A protein surface that mixes exposed hydrophobic side chains with charged ones poses an awkward problem: a binder must cover the greasy parts without stranding polar groups away from water. The site on the sensory rhodopsin transducer from Thermaceae is such a surface, built from strands, loops and a little helix, and the binder here is a nanobody. All the structures and binding outcomes that follow are computed, not measured.

The target sequence: MAETSTKSGAQTWFVPDGYLPARGPEGTYVGHDCVCLLNTTSQEARIWLDIYFEDQDPVEGLEVRLLPKRCLHLRMDKPEMLGGFEMPREVPYALRVRSSVPIVVQYSRLDVTQANMAFLSVMGFPQDEG

The starting nanobody: QVQLQESGGGLVQPGGSLRLSCAASGSTITSYYMGWYRQDPGKGRELVALIFPQGSITYAGSVKGRFTISRDNAKNTVYLEMSSLKPEDTAVYYCNAELMSRFGPDTDFWGQGTQVTVSS

The two are predicted to dock like this:
Amino acid sequence: MAETSTKSGAQTWFVPDGYLPARGPEGTYVGHDCVCLLNTTSQEARIWLDIYFEDQDPVEGLEVRLLPKRCLHLRMDKPEMLGGFEMPREVPYALRVRSSVPIVVQYSRLDVTQANMAFLSVMGFPQDEG
Amino acid sequence: QVQLQESGGGLVQPGGSLRLSCAASGSTITSYYMGWYRQDPGKGRELVALIFPQGSITYAGSVKGRFTISRDNAKNTVYLEMSSLKPEDTAVYYCNAELMSRFGPDTDFWGQGTQVTVSS
Repeated sequence: MAETSTKSGAQTWFVPDGYLPARGPEGTYVGHDCVCLLNTTSQEARIWLDIYFEDQDPVEGLEVRLLPKRCLHLRMDKPEMLGGFEMPREVPYALRVRSSVPIVVQYSRLDVTQANMAFLSVMGFPQDEG
Repeated sequence: QVQLQESGGGLVQPGGSLRLSCAASGSTITSYYMGWYRQDPGKGRELVALIFPQGSITYAGSVKGRFTISRDNAKNTVYLEMSSLKPEDTAVYYCNAELMSRFGPDTDFWGQGTQVTVSS
């Protein structure tokens, strides 16, 4: 019997405007960005992050696993969440997210370098399969 | 406050196996990012393996396929099963518990470390 075919999300997503801000002044908040991933399927998602830069070759294939029916918030300032890869601060990048099953991708950034702080959140751009 | 105690280190021949344990007390580890790191003298600590609160796992490339991290929430303990050990795996291994927040301070706790030595 085939599984119900209601698709939630896509298997490839793009975030063209990635940027890990400076840490900011000493205090409670630390500047960071985050890739938020949602797996609503009954299967484990194998996820690969491909990171593109303006002036150097990409870093591709950083693997993360996301259990069925779970979400995951990847702090891009935490090398431990990226298999040891250290994302450079204050360097523009873009992100392609690939997955073995359909997922939903959101990007957010918290910049605390100024006292009035800035936060943004944006959905990733899904690749049309059709 | 979480307190972490590693055990299971020792001297082993190349190709051998060891199981490290990290017993936690003071708080349950279910909401923590639990990790194993290792450190050569005079260098910084390097990620070996991380297990997320929801159970996802990330390994450093140098240990993938040879090491396995796991957690036993009932025993409040995290393990590192190491196999096919090489001389370059020689290091002090540290357990880490990290609680992360989007809008508050990050906090983490470290154990005291356990020595793993791989030599003939």

Numbering runs sequentially along each chain, without an antibody scheme. Mutations are always in the binder, and each round builds on the running best, initially the starting nanobody.

We begin with S101N in CDR3, where the serine's backbone hydrogen-bonds to target R75. At a first look, the prediction is that it hurts binding. The variant cannot be placed reliably on the target, and since asparagine has the same backbone groups, the contacts leave the loss unexplained.

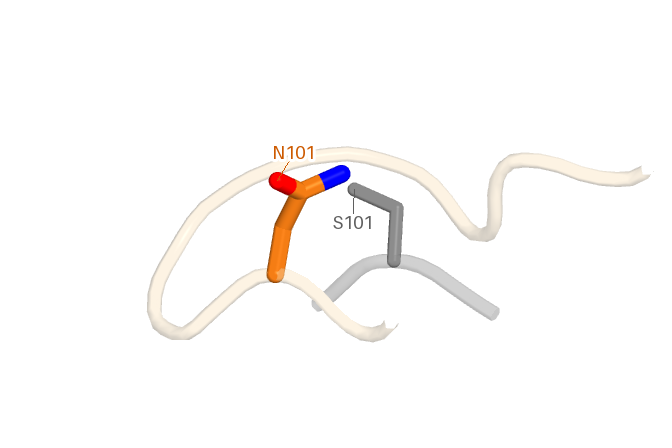
S101N in close-up, with the old side chain gray and the new one orange; target residues, blue in close-ups, are too distant to be drawn here. The close-ups each come from a single predicted structure, whose polar contacts are dashed; the text counts only contacts that most of the models share.

Y33D changes a CDR1 tyrosine that rests against M81 in the target's helix. The predicted effect on the pairing is strongly unfavorable. No dependable pose emerges, but replacing an aromatic ring with a carboxylate beside methionine plausibly sacrifices packing and adds a desolvation cost.

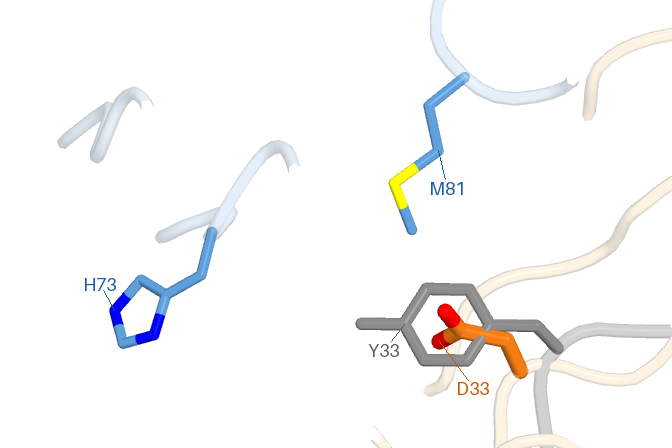
Y33D with target H73 and M81.

Next comes F52R/F103I/G104A. In CDR2, F52 covers target L72, L74 and M81; in CDR3, F103 meets target F119 and G104 grazes target T28 and Y29. This binder is predicted to fall far short of the running best. Its placement is uncertain. An arginine facing a hydrophobic patch is a reasonable suspect, though any of the mutations could contribute.

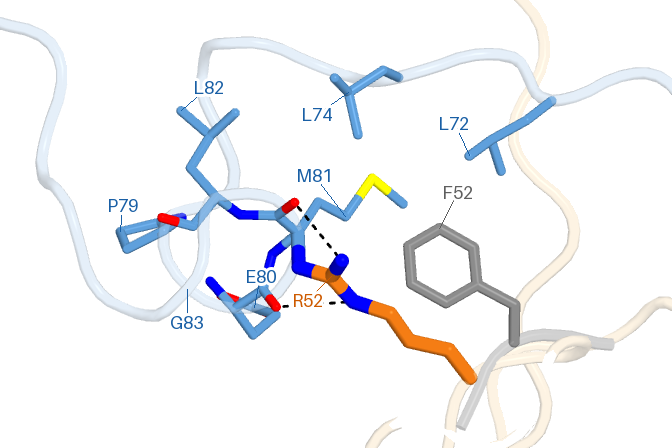
F52R with target L72, L74 and the stretch from P79 to G83.

F52M alone replaces that same ring over target L72, L74 and M81. If it is made, binding is expected to be comparable. The methionine only brushes L72 and M81, while binder R102 gains packing against target H73 and loses its hydrogen bond to target H32. A flexible hydrophobic residue seems tolerable here, but offers no advantage and is not kept.

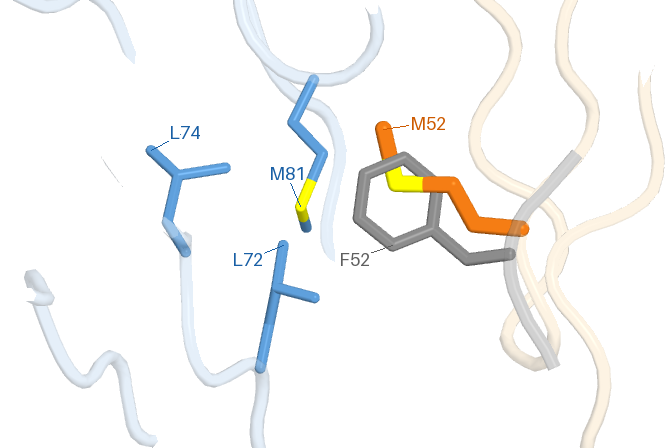
F52M with target L72, L74 and M81.

F103L changes the CDR3 ring that lies against target F119. For this binder, predicted association is on par with the running best. Leucine still reaches F119, which suggests that an aliphatic side chain can supply this contact.

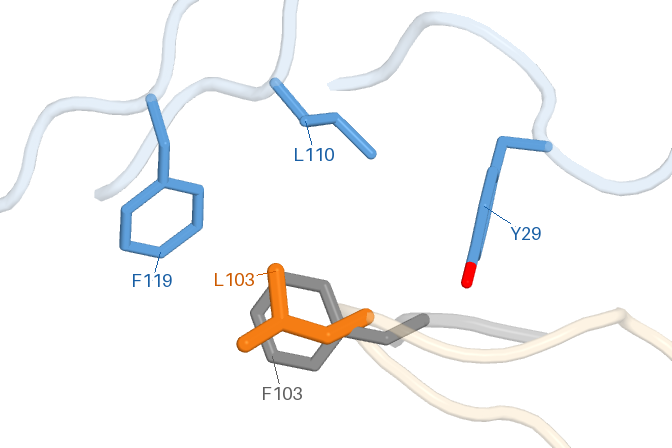
F103L with target Y29, L110 and F119.

S56F replaces a CDR2 serine that hydrogen-bonds to the backbone of target R65. On a quick reading, the modelled change is binding-neutral. The ring lies against target V64 and R65, so new packing may offset the lost hydrogen bond.

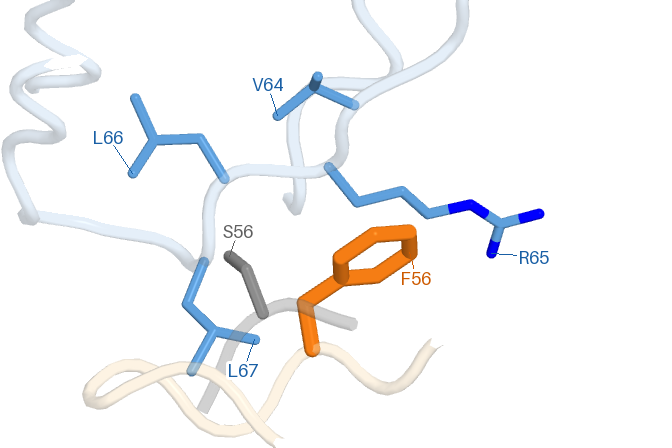
S56F with target V64, R65, L66 and L67.

L50D/F52Y/T58I alters CDR2 more broadly. L50 sits against target E80 and M81, F52 covers the adjoining hydrophobic patch, and T58 skims target E63 and the stretch from E80 to G83. Against this target, the combination is computed to be very unfavorable. There is no trustworthy pose to inspect, although an aspartate near E80 could be repelled, and the other mutations may add strain.

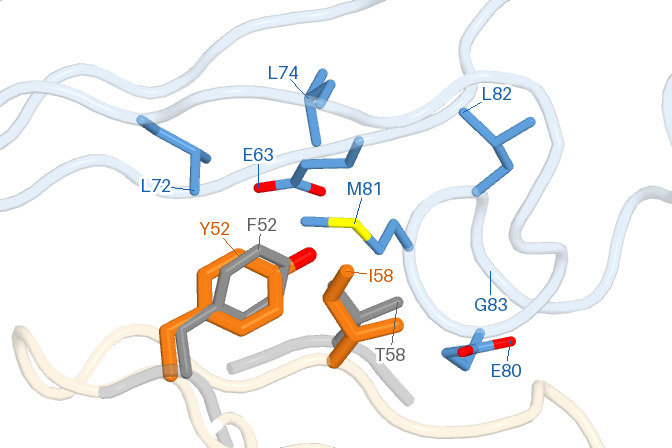
F52Y and T58I with target residues including E63, L72, L74, E80 and M81.

F52G/T58A/G104V removes the ring over target L72, L74 and M81, trims the threonine near the target helix, and adds bulk beside target T28 and Y29. The resulting binder badly underperforms the running best in predicted binding. It finds no convincing placement. Uncovering the patch could be responsible, as could forcing valine into a loop position suited to glycine.

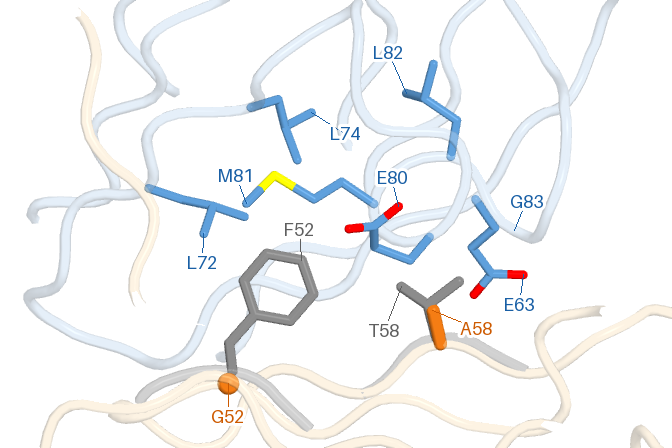
T58A and F52G laid onto the earlier design's pose, with target residues including E63, L72, L74 and M81.

In Q54W/T58H/F103L, CDR2's Q54 starts out against target R70, T58 lightly touches the helix, and F103 meets target F119. With these mutations, binding is expected to be much poorer. The geometry is unresolved. Because F103L alone is neutral, suspicion falls on the larger side chains at 54 and 58, without separating them.

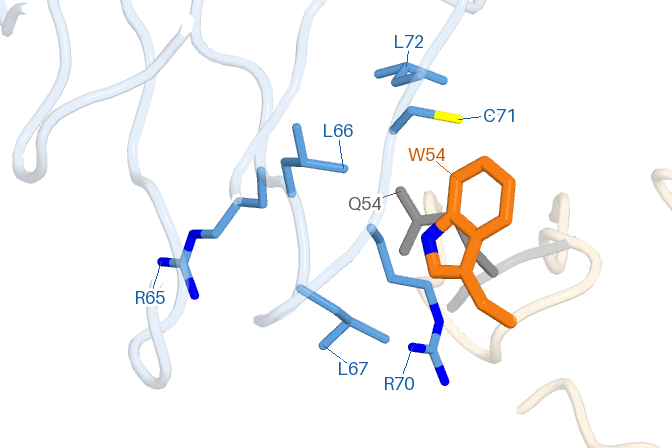
Q54W with target R65, L66, L67, R70, C71 and L72.

R102W replaces a CDR3 arginine that hydrogen-bonds to target H32 and S108 and leans on target C34. Modelled association for this variant is level with the running best. The tryptophan bonds to H32 through its backbone, while binder S56 gains packing with target L72, and binder T58 engages target V64 and the E80 backbone. Those gains may balance the lost arginine contacts. The starting nanobody remains the running best.

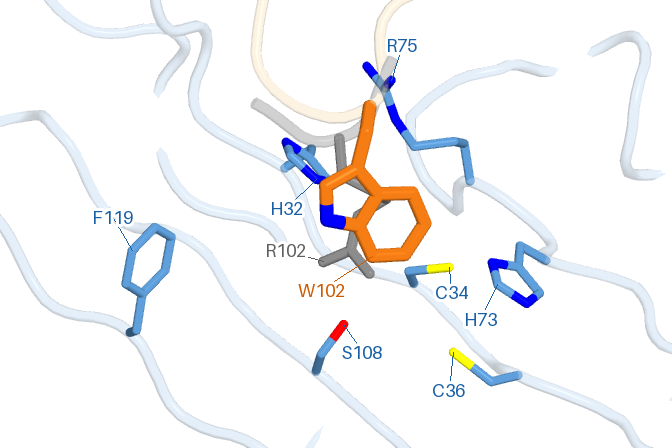
R102W with target residues including H32, C34, H73, R75 and S108.

L50F enlarges the CDR2 leucine lying against target E80 and M81. The short verdict from the prediction is that it helps binding greatly, and it becomes the running best. Phenylalanine touches the same residues, but the rest of CDR2 engages more fully: S56 adds a hydrogen bond to the target L67 backbone and packing with target L72, and I57 pairs backbone to backbone with target R65. Some CDR3 contacts lapse, including the bond from S101 to target R75. The larger ring probably seats CDR2 better along the target strand.

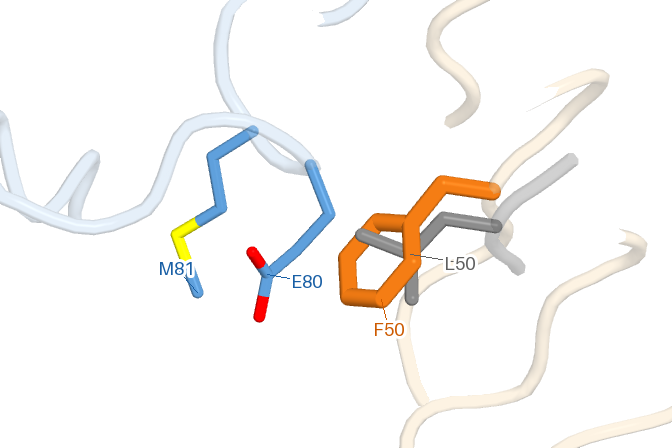
L50F with target E80 and M81.

On this background, F50N/S56W/M100N changes the new ring against the target helix, the serine bonded to target R65 and L67, and a CDR3 methionine touching target K78 and M81. The computed effect on binding is unfavorable. The pose shifts: N50 and N100 hydrogen-bond to the backbones of target E80 and H73 respectively, W56 lies along target E63 to R65, and binder F52 loses target L74. The new polar contacts apparently fail to repay what is given up.

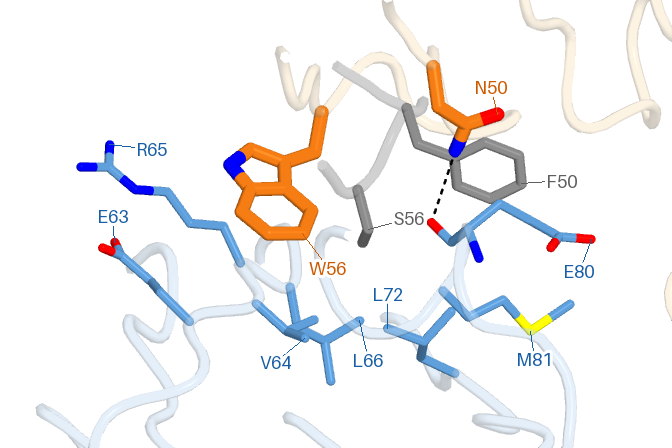
S56W and F50N with target residues including E63, V64, R65, E80 and M81.

S56I alone removes the hydroxyl from a position that bonds to the target backbone at R65 and L67 and touches target L72. This binder is predicted to trail the running best by a wide margin. Isoleucine contacts R65 and L67 without hydrogen bonds, while binder F50 loses target M81 and binder F52 loses target L74. Since phenylalanine is tolerated at 56 in the starting design, size alone is a poor explanation; beta branching, or the closer seating of CDR2, may matter.

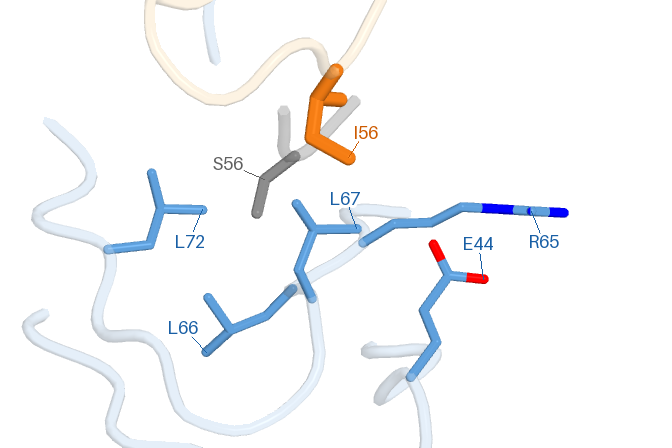
S56I with target E44, R65, L66, L67 and L72.

T58V swaps a hydroxyl for a methyl on a residue that now touches target V64 and M81 and hydrogen-bonds to the target E80 backbone. If it is made, binding is expected to be better, so it joins L50F in the running best. Valine keeps the packing and gives up the hydrogen bond. Between hydrophobic neighbors, that bond may have been worth less than the cost of desolvating the hydroxyl.

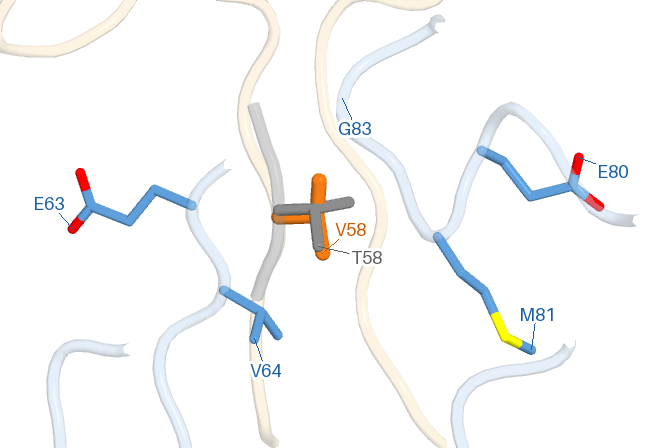
T58V with target E63, V64, E80, M81 and G83.

F103I changes a ring that by now nestles among target Y29, H32, L110 and F119, with its backbone bonded to that of target V30. For this binder, predicted association is strongly disfavored relative to the running best. Isoleucine retains only Y29 and the backbone bond, apparently failing to fill the pocket. Leucine's earlier tolerance may reflect its different branching or the less extensive contacts in the starting design.

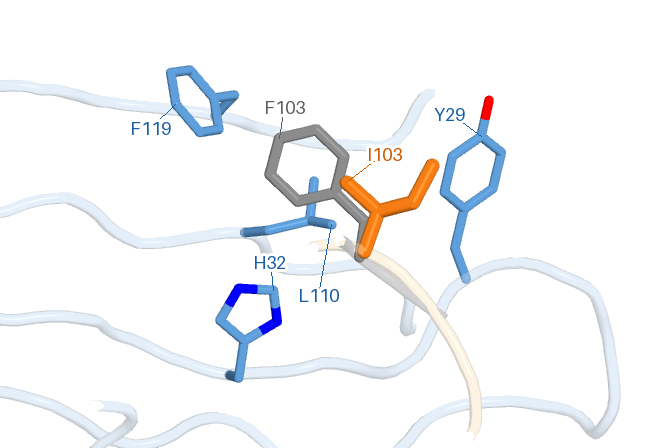
F103I with target Y29, H32, L110 and F119.

I57M/M100F/D106S involves the CDR2 residue paired with the target R65 backbone, the methionine against target K78 and M81, and a CDR3 aspartate salt-bridged to K78. In brief, the set is predicted to help binding, and it is carried forward. M57 preserves the backbone pairing, F100 covers K78 and M81, and S106 hydrogen-bonds to K78. Binder Q54 also gains target L72, and binder R102 regains target H32 and C34. Another ring beside M81 is an attractive explanation, but no variant isolates it.

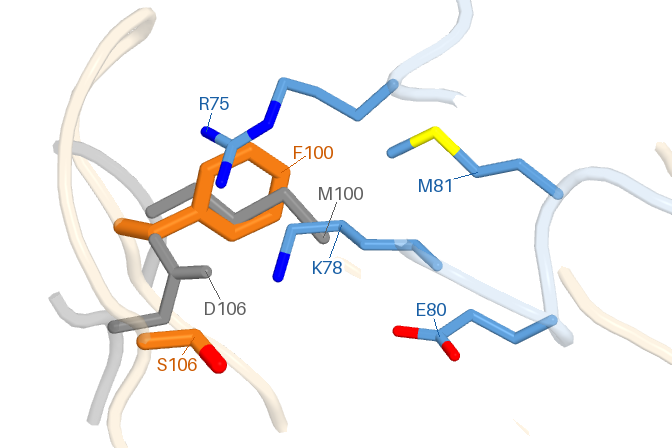
M100F and D106S with target R75, K78, E80 and M81.

The best design overall carries L50F/I57M/T58V/M100F/D106S. Its interface is modelled with confidence, and it is predicted to bind far better than the starting nanobody.

Its sequence: QVQLQESGGGLVQPGGSLRLSCAASGSTITSYYMGWYRQDPGKGRELVAFIFPQGSMVYAGSVKGRFTISRDNAKNTVYLEMSSLKPEDTAVYYCNAELFSRFGPSTDFWGQGTQVTVSS

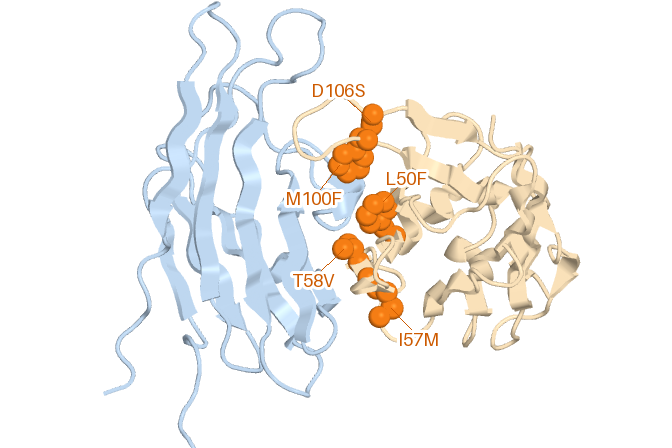
The whole final complex, with the target pale blue, the binder pale orange and side chains that differ from the start as orange spheres.

What the predictions favor against this target is a hydrophobic collar around its M81, formed by binder Y33, F50, F52, V58 and F100. Single mutations support phenylalanine over leucine at 50 and valine over threonine at 58, while 52 accepts phenylalanine or methionine. Beside that collar, they favor backbone recognition, with a small hydroxyl side chain at binder 56 and the main chain of 57 engaging the target around R65.

In CDR3, the favored arrangement has phenylalanine at 103 reaching target L110 and F119, with polar partners for target K78 at 98 and 106; position 102 accepts arginine or tryptophan. The predictions argue against aspartate at 33 and isoleucine at 56 or 103. Less directly, since the evidence comes from combined mutations, they also discourage putting charge into the collar at 50 or 52, or stripping away its hydrophobic bulk.